# Shaping a minibinder against an IrrE-like domain from Citricoccus

A helical glutamate set between two histidines marks this site on the target, an IrrE N-terminal-like domain-containing protein from Citricoccus. The three form an HExxH motif, typical of zinc peptidases.

Target sequence: MPERIAAALGIPVLAARLPINLAGVTDGSRIWVDDRLTEVERRCAIAHELVHIDAGHTHHQPPKIETWVRRQAAEWLIPWEALWRHRHVVNLHELADHLEVTHPVLLDRLHHLTDHQKHQLAEGLAP

Starting minibinder, 64 residues: MTDEEYRKLASTGYDEDDDEIDALENEVQRELGYDGAGSEELQEERRRRRERRRRRRELRRRSQ

Folding the sequences together gives this model.
């Protein structure tokens, strides 16, 4: 889905050998993804860069802004309805596989839930 | 484009902070009851992620 959104917006997604700690980058107009990513890693990287682009970022951002970007990407990739549908899956790595996201993205999503949402998931009750 | 030019752009990193990820995982397990360490295989995976990140940091230092 993130790759289709980039295409619909006319944002090229290019594969490149990125520096060792970078999974994706954007100059605000194009996205480069590291050519060593799995499909799930690529999906998450494109989503993250699209959040940067939507926010108008063209350069490296400070840590607080990066935390905000990670939160936006995780919430976009993992809607509440998807978490609710899979609430019975208690193993975090299995859950991330079902949601088609990386483990860190799942952690970002869960970390930023409201107290009400955390309560709902912990009890396994209906919406 | 050079490595330095890429590093100036807005970006997504590979798991850069092992301690932060482990702390988030522990918090999520504690607050919500998820099982992140339910098997020896999962504990091995956490150790392997840390080792991969450590090796990446070493390679980065050598390439500087």
């Amino acid at each position: 889905m993130p790759e289709r959104i980039a295409a619909a917006l006319g944002i090229p997604v290019l594969a490149a050998r990125l520096p060792i700690n970078l999974a994706g980058v954007t100059d605000g107009s194009r996205i480069w993804v590291d050519d060593r990513l799995t499909e799930v890693e690529r999906r998450c990287a494109i989503a993250h860069e699209l959040v940067h682009i939507d926010a108008g970022h063209t350069h490296h951002q400070p840590p607080k802004i990066e935390t905000w970007v990670r939160r936006q990407a995780a919430e976009w990739l993992i809607p509440w309805e998807a978490l609710w549908r899979h609430r019975h899956v208690v193993n975090l790595h299995e859950l991330a596989d079902h949601l088609e996201v990386t483990h860190p993205v799942l952690l970002d999503r869960l970390h930023h839930l409201t107290d009400h949402q955390k309560h709902q998931l912990a009890e396994g009750l209906a919406p | 484009m050079t490595d330095e030019e890429y590093r100036k752009l807005a970006s997504t990193g590979y798991d850069e902070d092992d301690d932060e990820i482990d702390a988030l995982e522990n918090e999520v397990q504690r607050e919500l009851g998820y099982d992140g360490a339910g098997s020896e295989e999962l504990q091995e995976e956490r150790r392997r992620r840390r080792e991969r990140r450590r090796r990446r940091r070493e390679l980065r230092r050598r390439s500087q």

All structures are computed, and each outcome reflects how a model judges the variant's interface, with nothing measured.

The binder's short strand pairs with target Ala23 and Gly24, beside the motif's His48, Glu49 and His52. Its second helix lies against target Leu107, Leu110 and His111. Every swap is in the binder, and each mutant is made from and compared with the reference, the best design so far.

## Mutant 1

Tyr6→Arg, Leu24→Thr and Glu25→Met are predicted to be very harmful. No reliable bound arrangement emerges. In the reference, Tyr6 rests on target Leu18, Pro19, Val25 and Trp32, a nonpolar patch that probably suits a charge poorly. The other two positions both touch target Leu107.

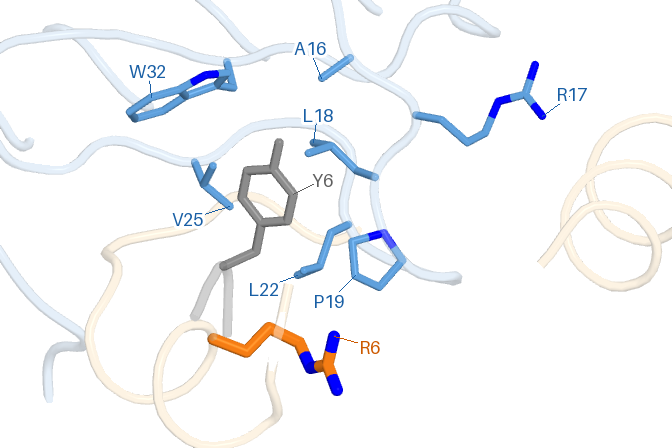
Tyr6→Arg near target Leu18, Pro19, Val25 and Trp32, with the old side chain gray, the new one orange and the target blue. Throughout, dashed lines are the polar contacts of just the one model drawn; the text follows the consensus of the predictions, so the two can differ.

## Mutant 2

Tyr14→Asn, Asp35→Ser, Leu42→Gln and Arg56→Phe are predicted to be harmless, with no clear gain. Asn14 keeps the backbone hydrogen bond to target Asn21 but gives up the ring's contacts with target Leu22, Ala23, Asp34 and Leu37. New contact between Phe56 and target Ile20 may compensate. The reference stays.

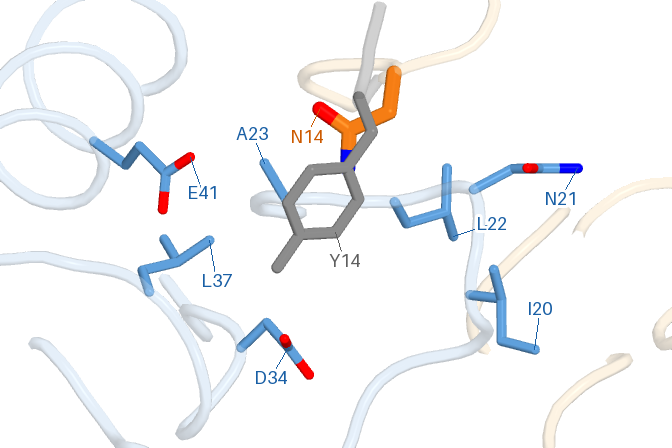
Tyr14→Asn beside target Asn21, Leu22, Ala23, Asp34 and Leu37.

## Mutant 3

Gly13→Leu, Glu25→Phe and Asp35→Met are predicted to destabilize the complex severely. The model cannot place this binder with confidence, so the cause is uncertain. Glu25, which lay against target His103 and Leu107, has now given way to a nonpolar residue in two such mutants.

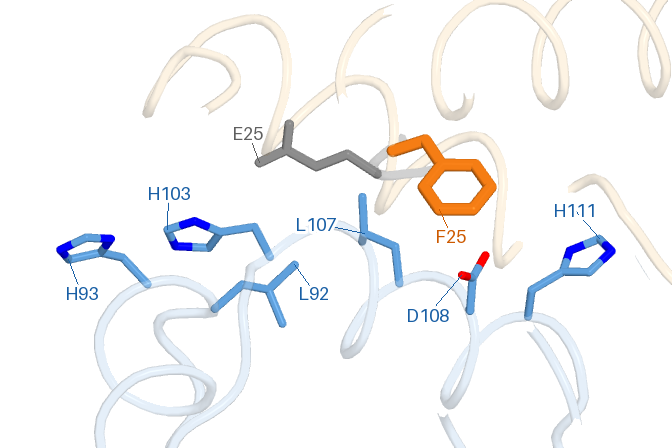
Glu25→Phe near target His103 and Leu107.

## Mutant 4

The combination of Leu9→Phe, Tyr14→Phe and Ile21→Trp is predicted to be harmful. Phe9 keeps leucine's partners, while Phe14 lacks the hydroxyl that bonded to target Asp34. Trp21 presses on target Arg70, Pro104 and Leu107, where isoleucine made little contact. Mutant 2 tolerated losing the same hydrogen bond, so the added bulk is a plausible cause.

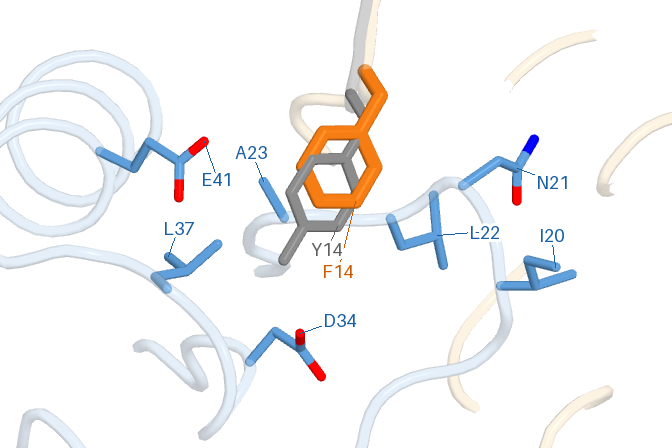
Tyr14→Phe among target Leu22, Ala23, Asp34 and Leu37.

## Mutant 5

Ala10→Asn, Ser11→Pro and Tyr34→Phe are predicted to destabilize the complex. Asn10 gains hydrogen bonds to the backbone of target His57 and His59, and Phe34 keeps tyrosine's contacts. Position 11, however, loses its backbone bonds to target His48 and His52. Proline lacks an amide hydrogen and restricts the strand, which may explain the cost.

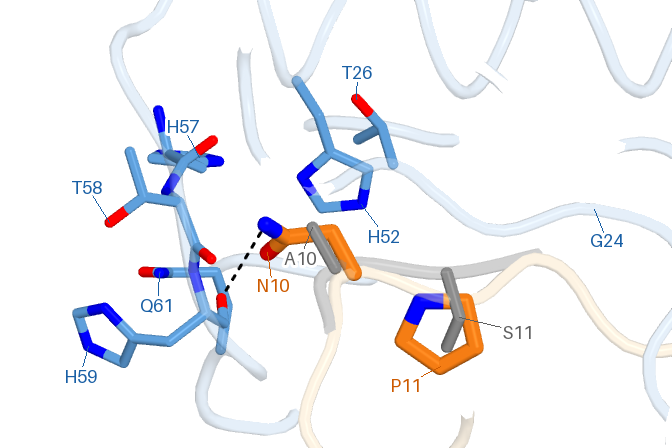
Ala10→Asn and Ser11→Pro near target Thr26, His52, His57 and His59.

## Mutant 6

With Tyr6→Arg, Tyr14→Ser and Arg60→Asn, the complex is predicted to be greatly destabilized. No dependable placement is found. Arg6 recurs from mutant 1 with different companions, strengthening the suspicion that the patch around target Pro19 disfavors it.

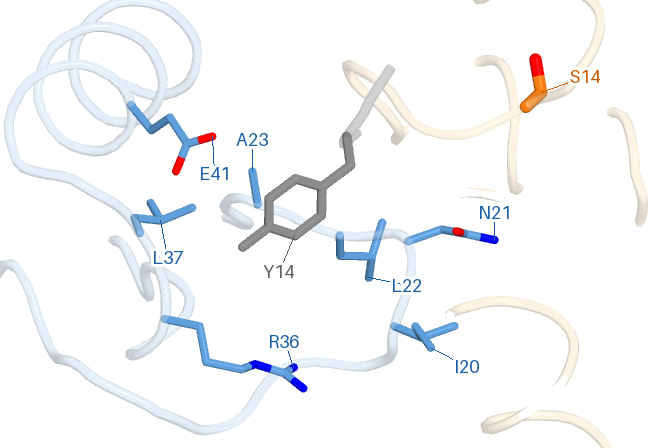
Tyr14→Ser, overlaid on the earlier design's pose, near target Asn21, Leu22, Ala23 and Leu37.

## Mutant 7

Ala10→Pro, Thr12→Ile and Leu32→Trp are predicted to stabilize the complex. Alanine's packing was limited to target His52, whereas Pro10 also fits against target Thr26, His57, Thr58 and His59. Ile12 trades a side-chain hydrogen bond to target Glu49 for packing on target Gly24 and Ala45, keeping its backbone bonds. The binder's Trp32 leaves target Lys118 for Leu113 and Leu121. Fuller nonpolar contact may account for the gain, and all three swaps enter the reference.

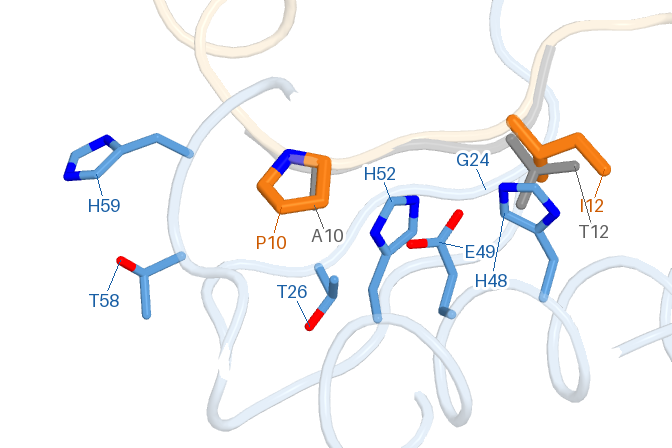
Ala10→Pro and Thr12→Ile beside target Thr26, His48, Glu49, His52 and His59.

## Mutant 8

Leu9→Ile, Glu27→Asp and Tyr34→Trp are predicted to be strongly harmful. Ile9 loses target Val25 and Thr26 while picking up target Trp32. The binder's Trp34 moves from target Val90 to Leu92, and its Asp27 still touches target His111. These modest shifts do not readily explain so large a loss.

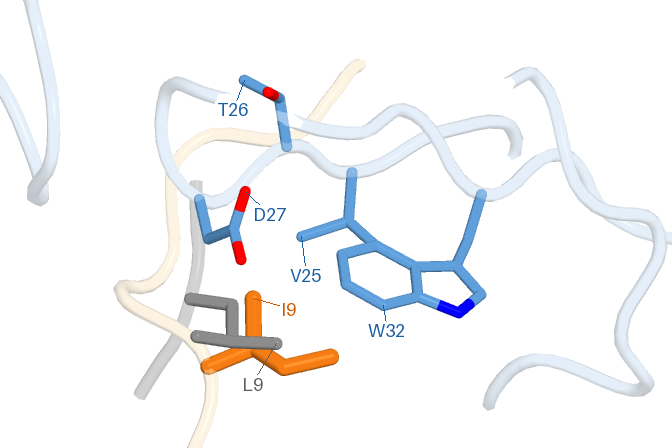
Leu9→Ile near target Val25, Thr26, Asp27 and Trp32, with the old binder overlaid on the new pose.

## Mutant 9

Together, Tyr14→Leu, Ile21→Leu and Leu24→Gln are predicted to destabilize the complex sharply. Leu14 retains only target Ala23 and the backbone bond to target Asn21, while Leu21 settles on target Pro104 and Leu107. Gln24 exchanges contact with target His111 for a hydrogen bond to target Asp108. An exposed polar bond may be a poor substitute for leucine's packing.

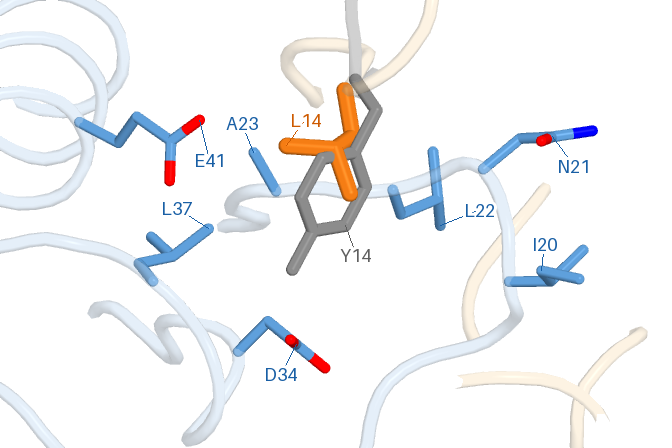
Tyr14→Leu near target Asn21, Leu22, Ala23 and Asp34.

## Mutant 10

Gly13→Pro, Trp32→Leu and Arg49→Tyr are predicted to be helpful. Pro13, like glycine, only grazes the target but may stiffen the strand's end. The restored Leu32 releases target Leu113 and regains target Lys118, so tryptophan appears dispensable. Tyr49 gives up arginine's hydrogen bond to target His93 and lays its ring against both that histidine and target His103. This mutant becomes the reference.

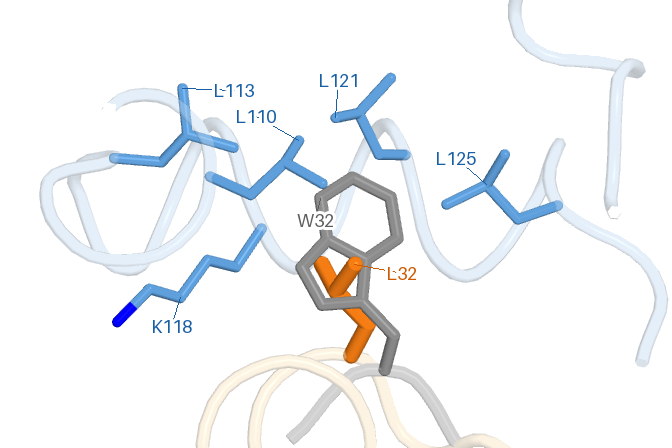
Trp32→Leu among target Leu110, Leu113, Lys118 and Leu121.

## Mutant 11

Ile12→Ala, Tyr14→Asn, Leu24→Tyr and Arg56→Gln are predicted to be harmful. Ala12 stops packing on target Ala23, and Asn14 loses target Asp34 and Leu37. Gln56 forfeits a salt bridge to target Glu41 and a bond to the backbone of target Arg36. Tyr24 adds a hydrogen bond to target Asp108, apparently too little to offset the losses.

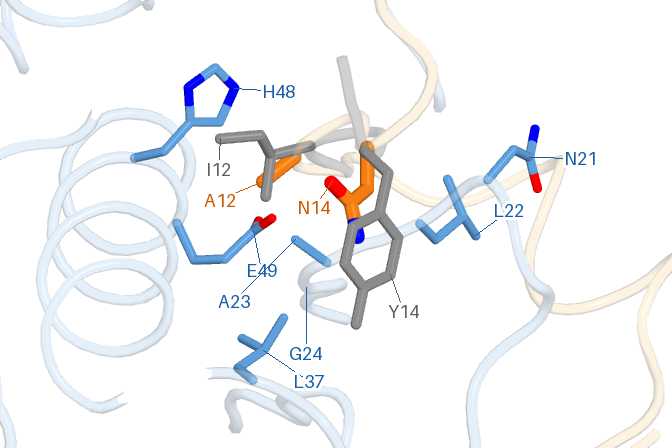
Ile12→Ala and Tyr14→Asn near target Asn21, Ala23, Gly24, His48 and Glu49.

## Mutant 12

The set Pro10→Gln, Ile12→Tyr, Tyr14→Asn and Tyr49→Thr is predicted to be highly harmful. Gln10 forms hydrogen bonds with target His52, Gln61 and Glu66, and Tyr12 keeps isoleucine's partners. Yet binder Lys8 and Ser11 lose their backbone bonds to target His60 and His48, suggesting that the larger side chains displace this segment. Thr49 no longer reaches target His103.

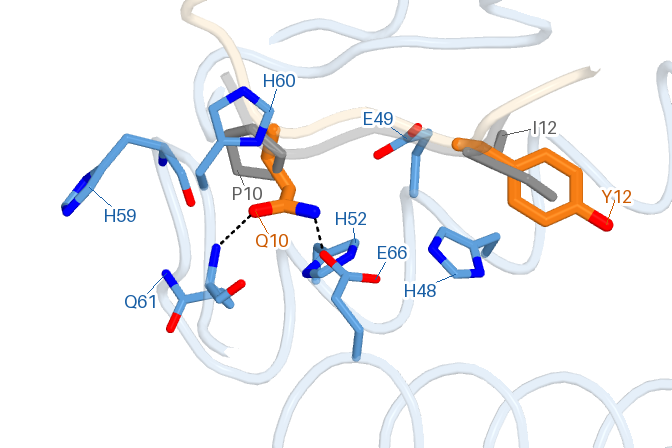
Pro10→Gln and Ile12→Tyr among target His48, Glu49, His52, His60 and Glu66.

## Mutant 13

Ile12→Met, Ile21→Phe and Glu31→His are predicted to destabilize the complex substantially. Met12 extends to target Cys44 but stops packing on target Gly24, and Phe21 leans on target Pro104 and Leu107. His31 replaces a salt bridge to target Lys118 with a hydrogen bond. Both the lost charge pair and a poorer fit could contribute.

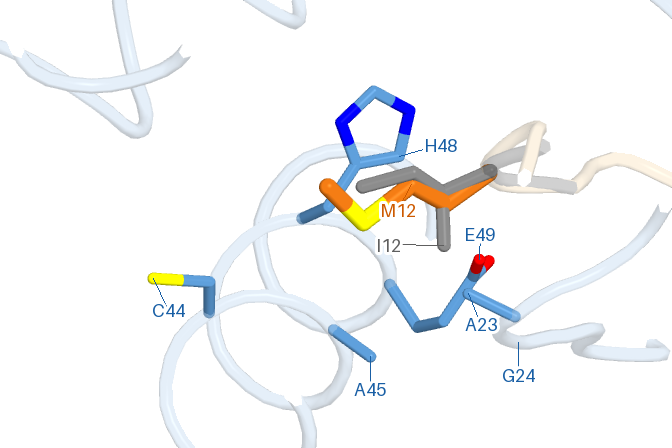
Ile12→Met beside target Gly24, Cys44, Ala45 and His48.

## Mutant 14

Pro10→Ala, Ile12→Thr and Glu45→Tyr are predicted to leave stability about unchanged. Ala10 touches fewer residues than proline, while Thr12 keeps isoleucine's packing and restores the side-chain bond to target Glu49. Tyr45 switches its hydrogen bond from target Asn91 to Glu94. Reversing two swaps from mutant 7 thus seems affordable in this setting, and the reference is kept.

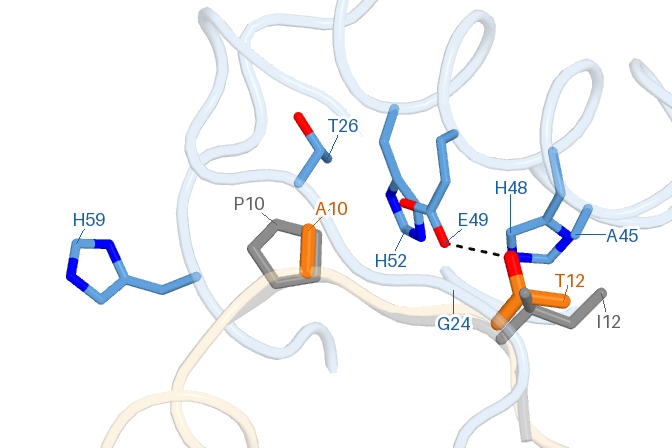
Pro10→Ala and Ile12→Thr near target Thr26, Ala45, Glu49 and His52.

## Mutant 15

Ser11→Thr, Tyr14→Leu, Tyr34→Leu and Asp35→Pro are predicted to stabilize the complex. Thr11 adds contact with target Leu22 and keeps the backbone bond to target His48. Leu34 meets target Val90, Leu92 and Leu125, where tyrosine touched only the last, and Pro35 also reaches that valine. This nonpolar packing may outweigh Leu14's loss of target Leu22, Asp34 and Leu37. Leu14 also appeared in mutant 9, so its effect probably depends on its companions. All four swaps carry forward.

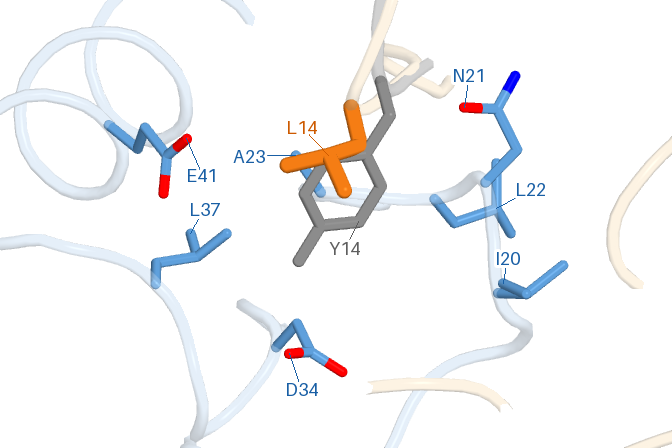
Tyr14→Leu beside target Asn21, Leu22, Ala23 and Leu37.

## Mutant 16

Leu9→Phe, Glu45→Gln and Arg57→Tyr are predicted to be harmful. Phe9 adds contact with target Asp27, and Tyr57 with target Ile20. Gln45, however, drifts from target Asn91 and His93, and binder Arg60 loses a bond to the backbone of target Leu22. These losses may matter, though Phe9 is also shared with mutant 4.

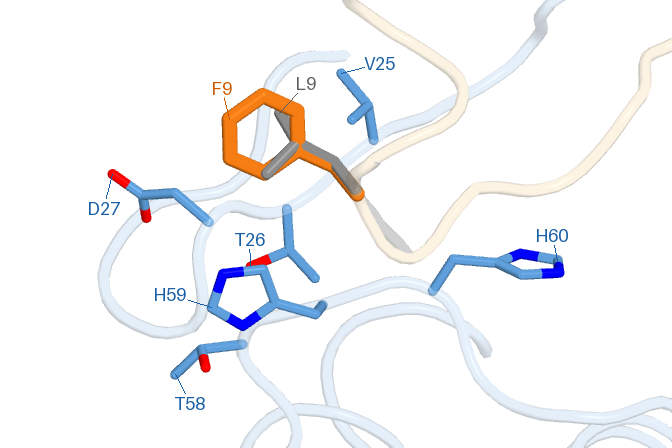
Leu9→Phe near target Val25, Thr26 and Asp27.

## What the predictions favor

Mutant 15 is the best design overall, predicted to form a far more stable complex than the starting binder, with a confidently modelled interface.

Final sequence: MTDEEYRKLPTIPLDEDDDEIDALENEVQRELGLPGAGSEELQEERRRYRERRRRRRELRRRSQ

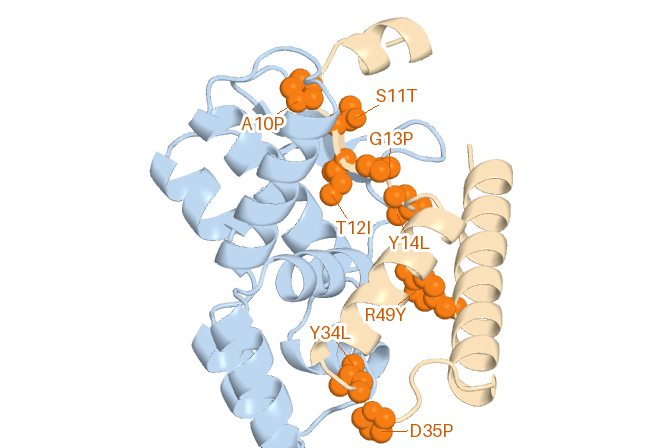
The final complex, with the target pale blue, the binder pale orange and side chains that differ from the start as orange spheres.

Because swaps came in groups, each preference is an inference. The predictions favor a binder segment that bonds through its backbone to target Asn21, Ala23, Gly24, Thr26, His48 and Glu49. Compact side chains suit it: proline or alanine at 10, threonine or serine at 11, isoleucine or threonine at 12, and proline or glycine at 13. Position 14 is more permissive.

Around this segment, the predictions favor nonpolar packing by binder Tyr6 near target Pro19, Leu24 on target Leu107, Leu32 on target Leu110, and Leu34 and Pro35 by target Val90. Binder Tyr49 covers target His93 and His103, while Glu31 and Arg56 pair with target Lys118 and Glu41.

On the binder, the changes to avoid are arginine at 6, proline at 11, long or bulky residues at 10 and 12, and replacement of Leu9, Ile21, Leu24 or Glu25. Each appeared only in mutants predicted to bind less well, often despite new contacts.